# Substitutions in a minibinder against an archaeal Metanogen output domain-containing protein

The target is a Metanogen output domain-containing protein from Archaea, and the sequence used here may represent a single domain of it.

Target sequence: MKTLSKKDVDGLKTRFETVPYNTFFKLWYALQKSLPEQQKAQILTRIGRTIGKEFDDEDLEDIEDFLERLREFLEKEWAITDNAKIDIVKDQEGNITKLKAKQDSCKMCFANTYYKFHDYGSPSCMFPQVMMGILSKVRRKFGFKNLRFEGVQKGGVGECAMTWNVA

The binding site is mostly helical. One stretch of the target presents the nonpolar Phe24, Leu27, Ala30 and Leu31, just after a loop containing Pro20 and Tyr21. Another supplies Ile47, Thr50 and Ile51 alongside the charged Arg46, Lys53 and Glu54. Tyr115 and Tyr120 add an aromatic patch.

Starting binder sequence: SLSDKKFFKKAEKIIKELLKELRDLLKGPYTEASLQAIIEKYVKKLAKLVDTPHEVAFIRKMVEILVEAVVDLVKANS

This is the structural model for those sequences.
């Protein structure tokens, strides 16, 4: 595994350092370092769910409508990524069993890499918690019997694929 | 890099003060007005670390979300 150079890491800063997002990420990292360790996961989960509540599910028609609104939320409203690909997996009976989110330009990943290199700690990614908030909000409408984050498959910086089990 | 370190140290101190004051408030009876007063106080303190109204707007949103999350967590555990 190659070690990132300081020049490579500093180049990432411009990819997340738009005015609103630079302040958001810096405050986000200060918040994470300030939380009591015993309650950090619970508080971060609540914050993610609260951000996810901003997802607009009014008059939501069907799963296709949901996937389109989810892409727009991620790319335009929360604007954490420029290119979100959202897919579902169905069983043979047509029941939705998994939701997958893939991206190649996650501003939080750019910021996490930058701040980790500069020894601001090991910041957590909040993407799964925000998604759990959104999926929880629409859970009953689409019959999600379970709701569990399965994990993330990382690619290069900014690239990841995340999976939720909803069966 | 040095200005980021100063930002983080000041922000961490302010956020820790917010969390302590909020948790103390939540130990007894409180009002929506008292929660809003905490929000305004700490938005003002954090706003001193930034330069633009857009940054202040994001600070407000983050503080509001943090306060809501802590209140929800305390209620869930009580």
């Amino acid at each position: 595994m190659k070690t990132l150079s300081k020049k490579d890491v500093d180049g990432l800063k411009t990819r997340f350092e738009t005015v609103p997002y630079n302040t958001f990420f810096k405050l986000w990292y200060a918040l994470q370092k300030s939380l009591p360790e015993q309650q950090k996961a619970q508080i971060l989960t609540r914050i993610g769910r609260t951000i996810g509540k901003e997802f607009d599910d009014e008059d939501l028609e069907d799963i296709e409508d949901f996937l389109e609104r989810l892409r727009e939320f991620l790319e335009k409203e929360w604007a954490i990524t420029d290119n979100a690909k959202i897919d579902i997996v169905k069983d043979q009976e047509g029941n939705i069993t998994k939701l997958k989110a893939k991206q190649d330009s996650c501003k939080m990943c750019f910021a996490n890499t930058y701040y980790k290199f500069h020894d601001y700690g090991s910041p957590s990614c909040m993407f799964p918690q925000v998604m759990m908030g959104i999926l929880s909000k629409v859970r009953r409408k689409f019959g999600f019997k379970n709701l569990r984050f399965e994990g993330v498959q990382k690619g290069g910086v900014g690239e990841c694929a995340m999976t939720w089990n909803v069966a | 890099s040095l200005s980021d370190k100063k930002f983080f140290k000041k922000a961490e101190k302010i956020i820790k003060e917010l969390l302590k004051e909020l948790r103390d408030l939540l130990k007894g009876p409180y009002t929506e007005a008292s929660l809003q007063a905490i929000i305004e106080k700490y938005v003002k303190k954090l706003a001193k670390l930034v330069d633009t109204p857009h940054e202040v707007a994001f600070i407000r949103k983050m503080v509001e979300i943090l306060v809501e999350a802590v209140v929800d967590l305390v209620k869930a555990n009580s």

This 78-residue minibinder meets the target mainly through helices 1 and 3. Each round makes a substitution in the current lead, meaning the best design so far, and is judged against it. All structures and binding changes come from a computational model's assessment of each variant's interface, and none is measured.

## Round 1: Lys61→Ile

Lys61→Ile, in binder helix 3, leaves predicted binding essentially unchanged. The lysine forms a salt bridge with target Glu54, whereas isoleucine has no charge and finds no lasting partner. The ion pair appears dispensable here, perhaps because water competes well for both charges. The starting design remains the current lead.

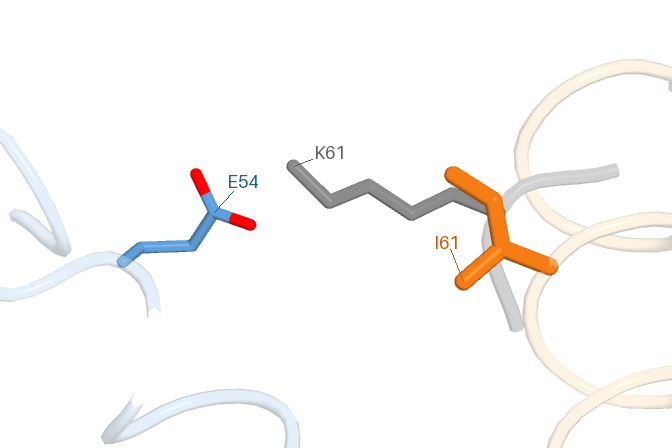
Lys61→Ile near target Glu54, with the old side chain in gray, the new one in orange and the target in blue. Dashes in these pictures mark polar contacts in a single prediction; only those that persist from model to model count as bonds in the text.

## Round 2: Leu46→Phe

In helix 2, Leu46→Phe is computed to be neutral. Both side chains rest against target Leu27, so the larger ring reaches no new partner, and binder Glu12 loses a backbone hydrogen bond to target Ser34. Extra bulk seems to offer little at this position, and leucine stays.

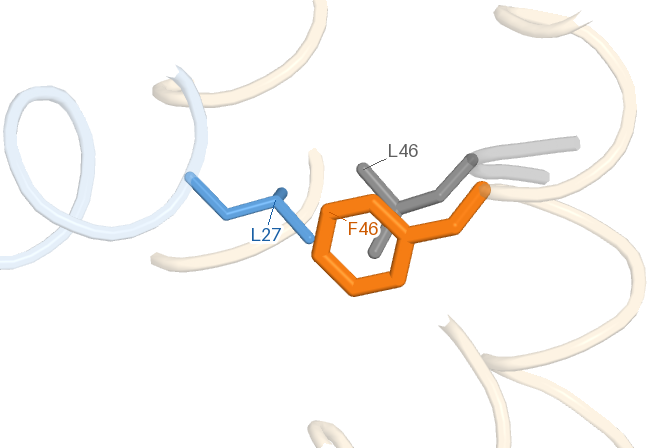
Leu46→Phe beside target Leu27.

## Round 3: Asp72→Tyr

Asp72→Tyr, in helix 3, comes out about level in the prediction and is not kept. Aspartate pairs with target Lys53, while tyrosine gives up that salt bridge and lies against target Arg46. The exchange may be an even one, or neither contact may contribute much.

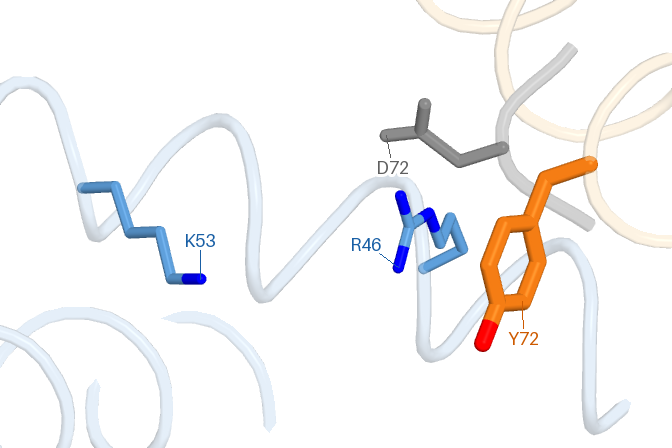
Asp72→Tyr with target Arg46 and Lys53.

## Round 4: Asp72→Pro

With Asp72→Pro, predicted binding is again unchanged. The salt bridge to target Lys53 disappears, and this time no persistent contact replaces it. Since even proline, which usually suits helices poorly, is tolerated, position 72 probably carries little of the interface. The current lead keeps aspartate.

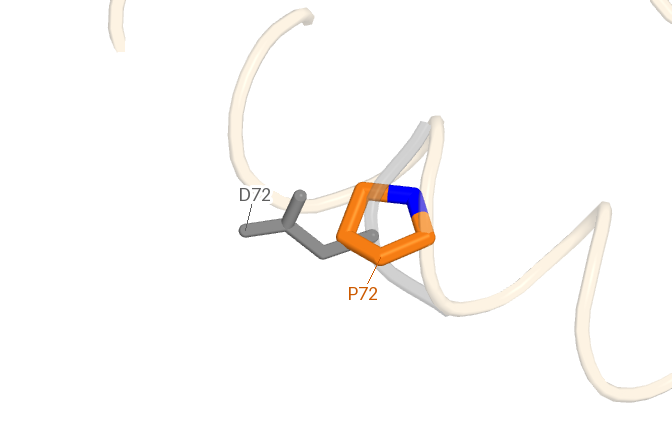
Asp72→Pro, with the previous binder superimposed on the new pose.

## Round 5: Arg23→Val

The predicted effect of Arg23→Val, in helix 1, is negligible. The long arginine reaches target Pro36 and hydrogen-bonds to target Gln39, and the short valine does neither. This polar link also looks optional, though removing it brings no advantage and arginine is retained.

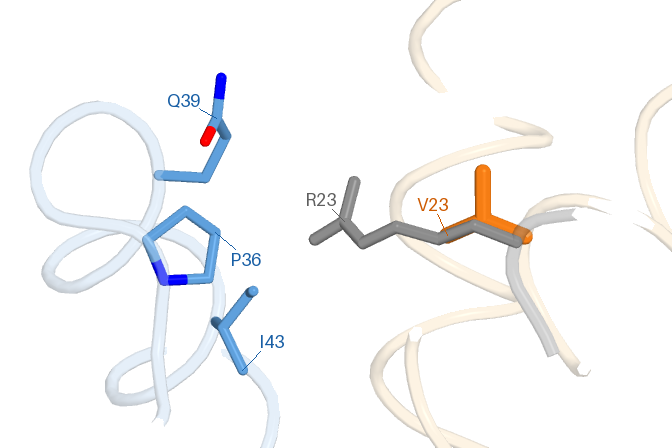
Arg23→Val near target Pro36, Gln39 and Ile43.

## Round 6: Met62→Phe

Met62→Phe, in helix 3, is predicted to improve binding. Methionine touches target Leu27, and phenylalanine keeps that contact while extending to target Leu31. These leucines lie about one helical turn apart, and a broad, rigid ring plausibly covers their shared nonpolar surface better than a flexible chain does. This variant becomes the current lead.

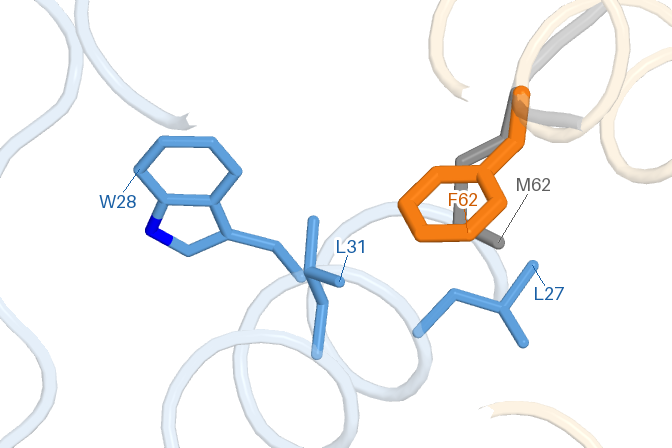
Met62→Phe with target Leu27, Trp28 and Leu31.

## Round 7: Phe8→Ile

Phe8→Ile, in helix 1, makes no appreciable difference to predicted binding. Phenylalanine sits among target Lys26, Tyr29, Tyr115 and Tyr120. Isoleucine loses Tyr29 but holds the others and adds target Ala30 and Lys33. A branched hydrocarbon can apparently stand in for the ring, but without a gain Phe8 stays.

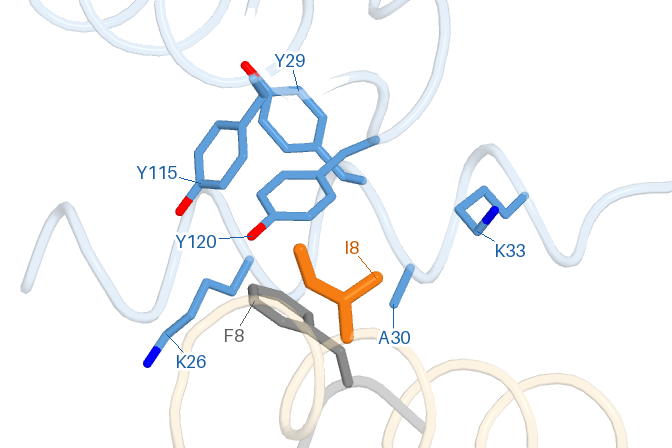
Phe8→Ile among target Lys26, Tyr29, Ala30, Lys33, Tyr115 and Tyr120.

## Round 8: Phe7→Tyr

At the neighboring position, Phe7→Tyr is computed to be neutral and is not carried forward. Phenylalanine lies against target Lys26 and Leu27, and tyrosine retains only Lys26. Elsewhere, binder Leu19 gains target Ser34 and binder Phe58 gains target Phe24, while binder Ile65 loses target Ile51. These shifts may roughly cancel.

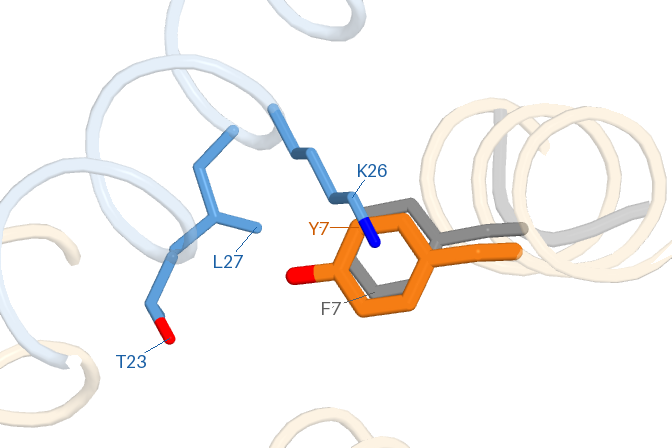
Phe7→Tyr beside target Thr23, Lys26 and Leu27.

## Round 9: Phe7→Val

Phe7→Val is predicted to impair binding. Valine maintains contact with neither Lys26 nor Leu27 of the target. Set beside the tolerated tyrosine, this suggests that position 7 needs enough length to reach the target helix. Valine's weaker preference for helices could add to the cost. Phe7 is kept.

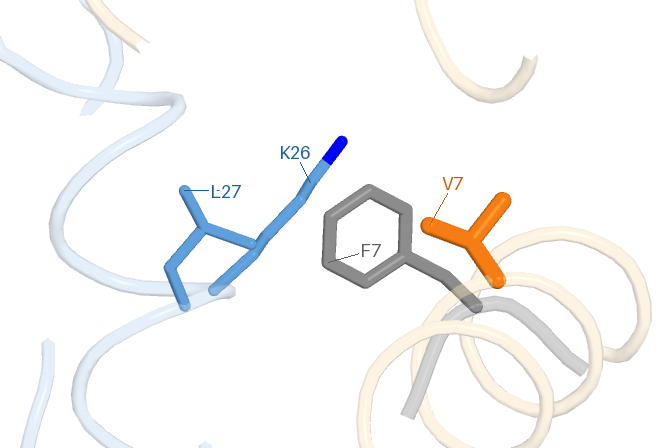
Phe7→Val with target Lys26 and Leu27.

## Round 10: Phe8→Tyr

Phe8→Tyr comes out behind in the prediction and is dropped. The new ring still meets target Tyr29 but loses target Lys26, Tyr115 and Tyr120. Tyrosine differs only by a hydroxyl group, which needs both room and a hydrogen-bond partner, and those demands may push the ring out of its former seat.

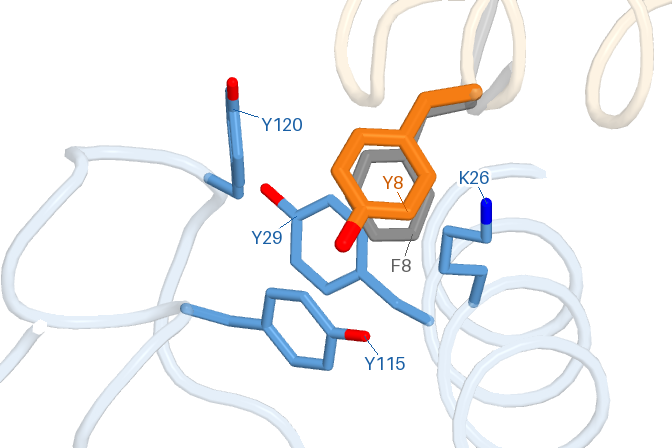
Phe8→Tyr among target Lys26, Tyr29, Tyr115 and Tyr120.

## Round 11: Ile59→Val

Predicted binding is improved by Ile59→Val, in helix 3. Isoleucine rests on target Thr23, whereas valine, one carbon smaller, only grazes Thr23 and Leu27. Binder Arg23 also loses its hydrogen bond to target Gln39. The contacts do not explain the gain, although a smaller side chain might let its neighbors settle more comfortably. Val59 joins Phe62 in the current lead.

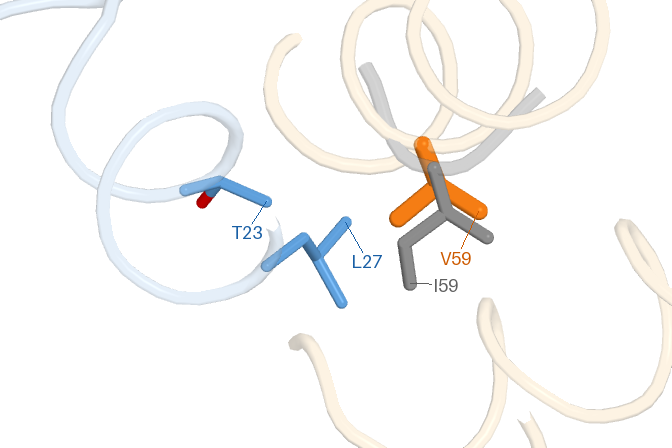
Ile59→Val near target Thr23 and Leu27.

## Round 12: Ile15→Trp

Ile15→Trp, in helix 1, is computed to be unfavorable. Isoleucine fits against target Ala30, Leu31 and Ser34. Tryptophan trades Ser34 for target Leu27 and hydrogen-bonds to that residue's backbone.

Contacts shift elsewhere too. Binder Phe62 gains target Trp28, for example, while binder Leu46, Phe58 and Lys61 lose target Leu27, Tyr21 and Trp78, respectively. The bulky indole may disturb the wider fit by more than its hydrogen bond repays, and Ile15 stays.

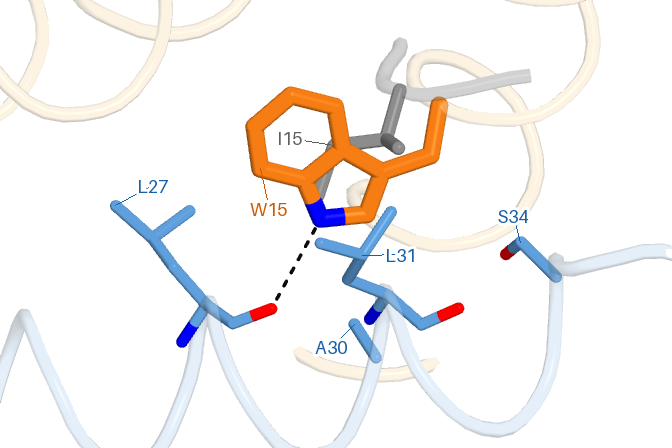
Ile15→Trp with target Leu27, Ala30, Leu31 and Ser34.

## Round 13: Phe8→Trp

The predicted effect of Phe8→Trp is strongly negative, so phenylalanine remains. Tryptophan keeps target Lys26, Tyr29, Tyr115 and Tyr120, adds Ala30 and hydrogen-bonds to the Lys26 backbone. Binder Ile65 loses target Phe24, but the contacts hardly account for so large a drop.

Taken together, the position 8 variants suggest a limit on size or polarity: isoleucine is tolerated, while tyrosine and tryptophan, each larger than phenylalanine and bearing a polar group, are not.

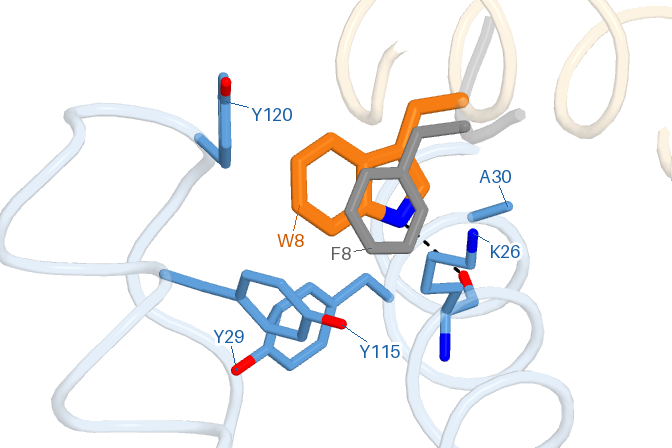
Phe8→Trp among target Lys26, Tyr29, Ala30, Tyr115 and Tyr120.

## Round 14: Phe58→Gln

Phe58→Gln, in helix 3, comes out ahead in the prediction. Phenylalanine lies against target Pro20, Tyr21 and Phe24, where a loop leads into a helix. Glutamine touches target Tyr21 and Thr23 and hydrogen-bonds to the backbone of Pro20, Asn22, Thr23 and Phe24. Binder His54 also gains a hydrogen bond to the Pro20 backbone, and binder Arg23 regains its bond to target Gln39.

Backbone groups at the start of a helix often lack partners within their own chain. Glutamine's amide can both donate and accept hydrogen bonds, so it probably satisfies these groups as a phenyl ring cannot. The current lead now carries Gln58, Val59 and Phe62.

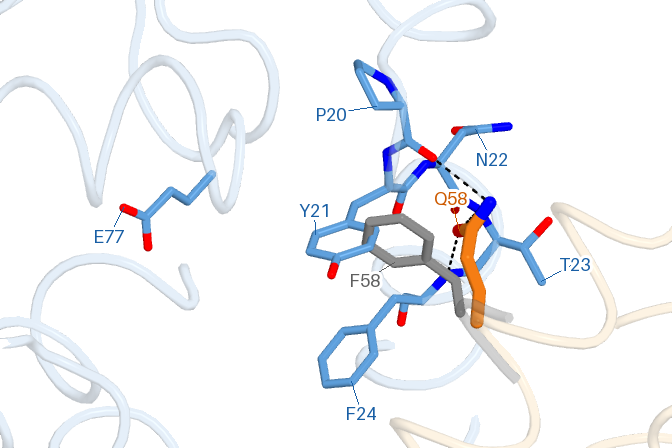
Phe58→Gln beside target Pro20, Tyr21, Asn22, Thr23 and Phe24.

## Round 15: Leu73→Asn

Late in helix 3, Leu73→Asn leaves predicted binding about where it was. Leucine contacts target Gln42 and Arg46, and asparagine contacts target Ile43 and Arg46. This partly polar surface seems to accept either kind of side chain. Leucine is retained.

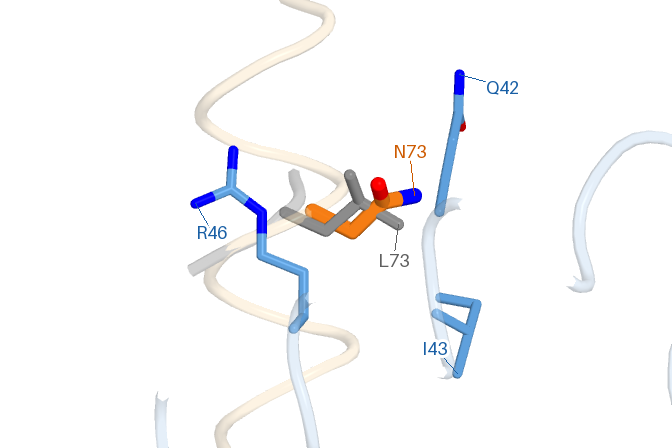
Leu73→Asn with target Gln42, Ile43 and Arg46.

## Round 16: Ser34→Thr

Ser34→Thr, in the binder's helix 2, has no clear predicted effect and is not adopted. Neither the serine nor the threonine engages the target consistently, so the added methyl group presumably has little opportunity to influence the interface.

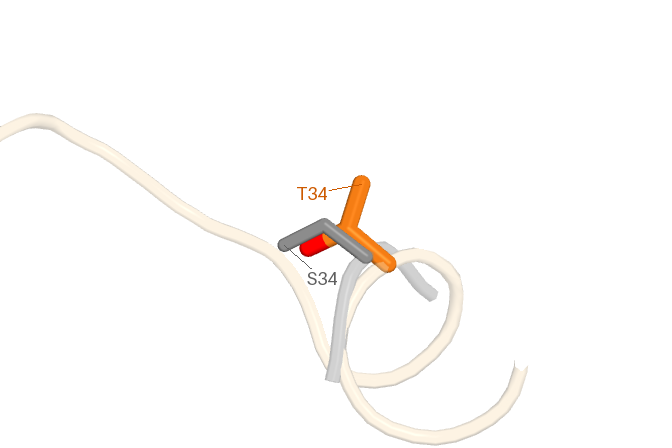
Ser34→Thr in the binder.

## Round 17: Glu12→Ile

Predicted binding holds steady with Glu12→Ile, in helix 1. Glutamate lies against target Ala30 and Lys33, forms a salt bridge with that lysine and has a backbone hydrogen bond to target Ser34. Isoleucine keeps all but the salt bridge and adds packing against Ser34. Nonpolar contact may make up for the lost ion pair. Glu12 stays.

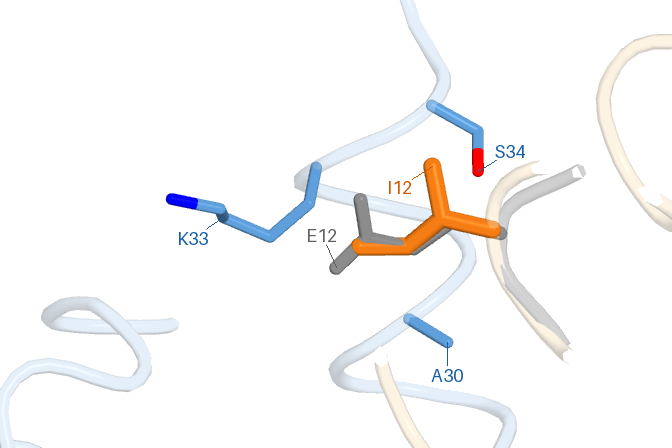
Glu12→Ile near target Ala30, Lys33 and Ser34.

## Round 18: Val59→Phe

With Val59→Phe, predicted binding is sharply reduced. The ring presses on target Thr23 and Leu27, which valine only brushes. Some contacts appear elsewhere, including a hydrogen bond from binder Lys61 to target Tyr21. However, binder Glu55 loses its hydrogen bond to target Thr23, and binder Gln58 loses those to the backbone of target Asn22 and Thr23.

Bulk at position 59 probably props this part of the interface apart, which would also fit valine's advantage over isoleucine. Val59 is kept.

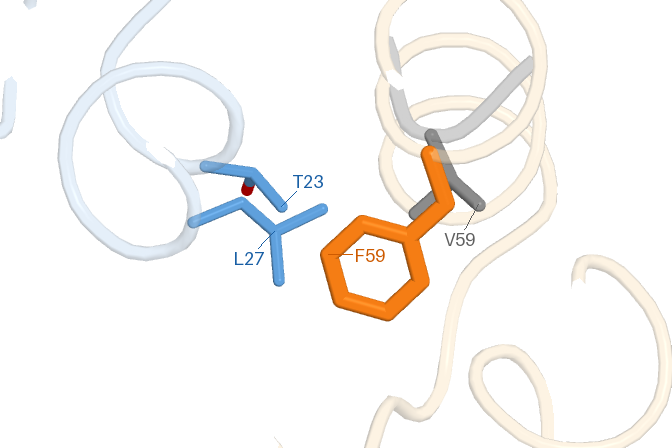
Val59→Phe beside target Thr23 and Leu27.

## The final design

The best design is the one from round 14, combining Phe58→Gln + Ile59→Val + Met62→Phe, all in helix 3. Its predicted binding is greatly improved over the start, and its interface is modelled with confidence.

Final binder sequence: SLSDKKFFKKAEKIIKELLKELRDLLKGPYTEASLQAIIEKYVKKLAKLVDTPHEVAQVRKFVEILVEAVVDLVKANS

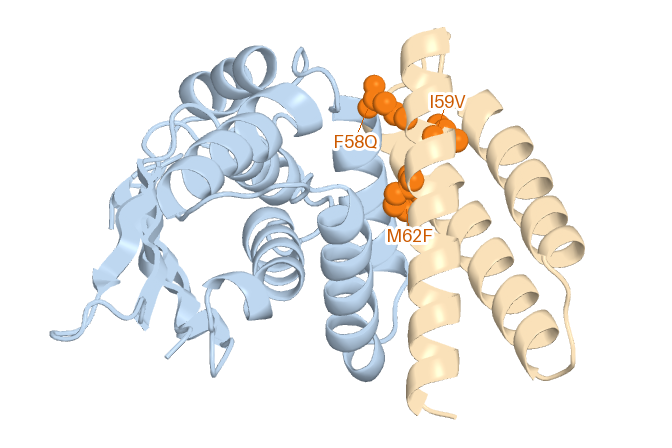
The final complex, with the target in pale blue, the binder in pale orange and the side chains that differ from the start as orange spheres.

## What this target wants from a binder

The predictions favor nonpolar cover over target Leu27, Ala30 and Leu31, together with hydrogen bonds to the target backbone from Pro20 to Phe24. On binder helix 3, that means phenylalanine at 62 to span the leucines, glutamine at 58 to meet the backbone, and a small residue such as valine at 59. On helix 1, they favor a side chain with an aromatic ring's reach at 7, phenylalanine or isoleucine at 8, and the compact isoleucine over tryptophan at 15.

The salt bridges from binder positions 12, 61 and 72, and the hydrogen bond from 23, can each be given up individually at little predicted cost. The choices to avoid are a short side chain at 7, tyrosine or tryptophan at 8, and large rings at 15 or 59. At these last positions, a bigger side chain can add contacts and still lower predicted binding, so a substitution is best judged by how the whole interface responds.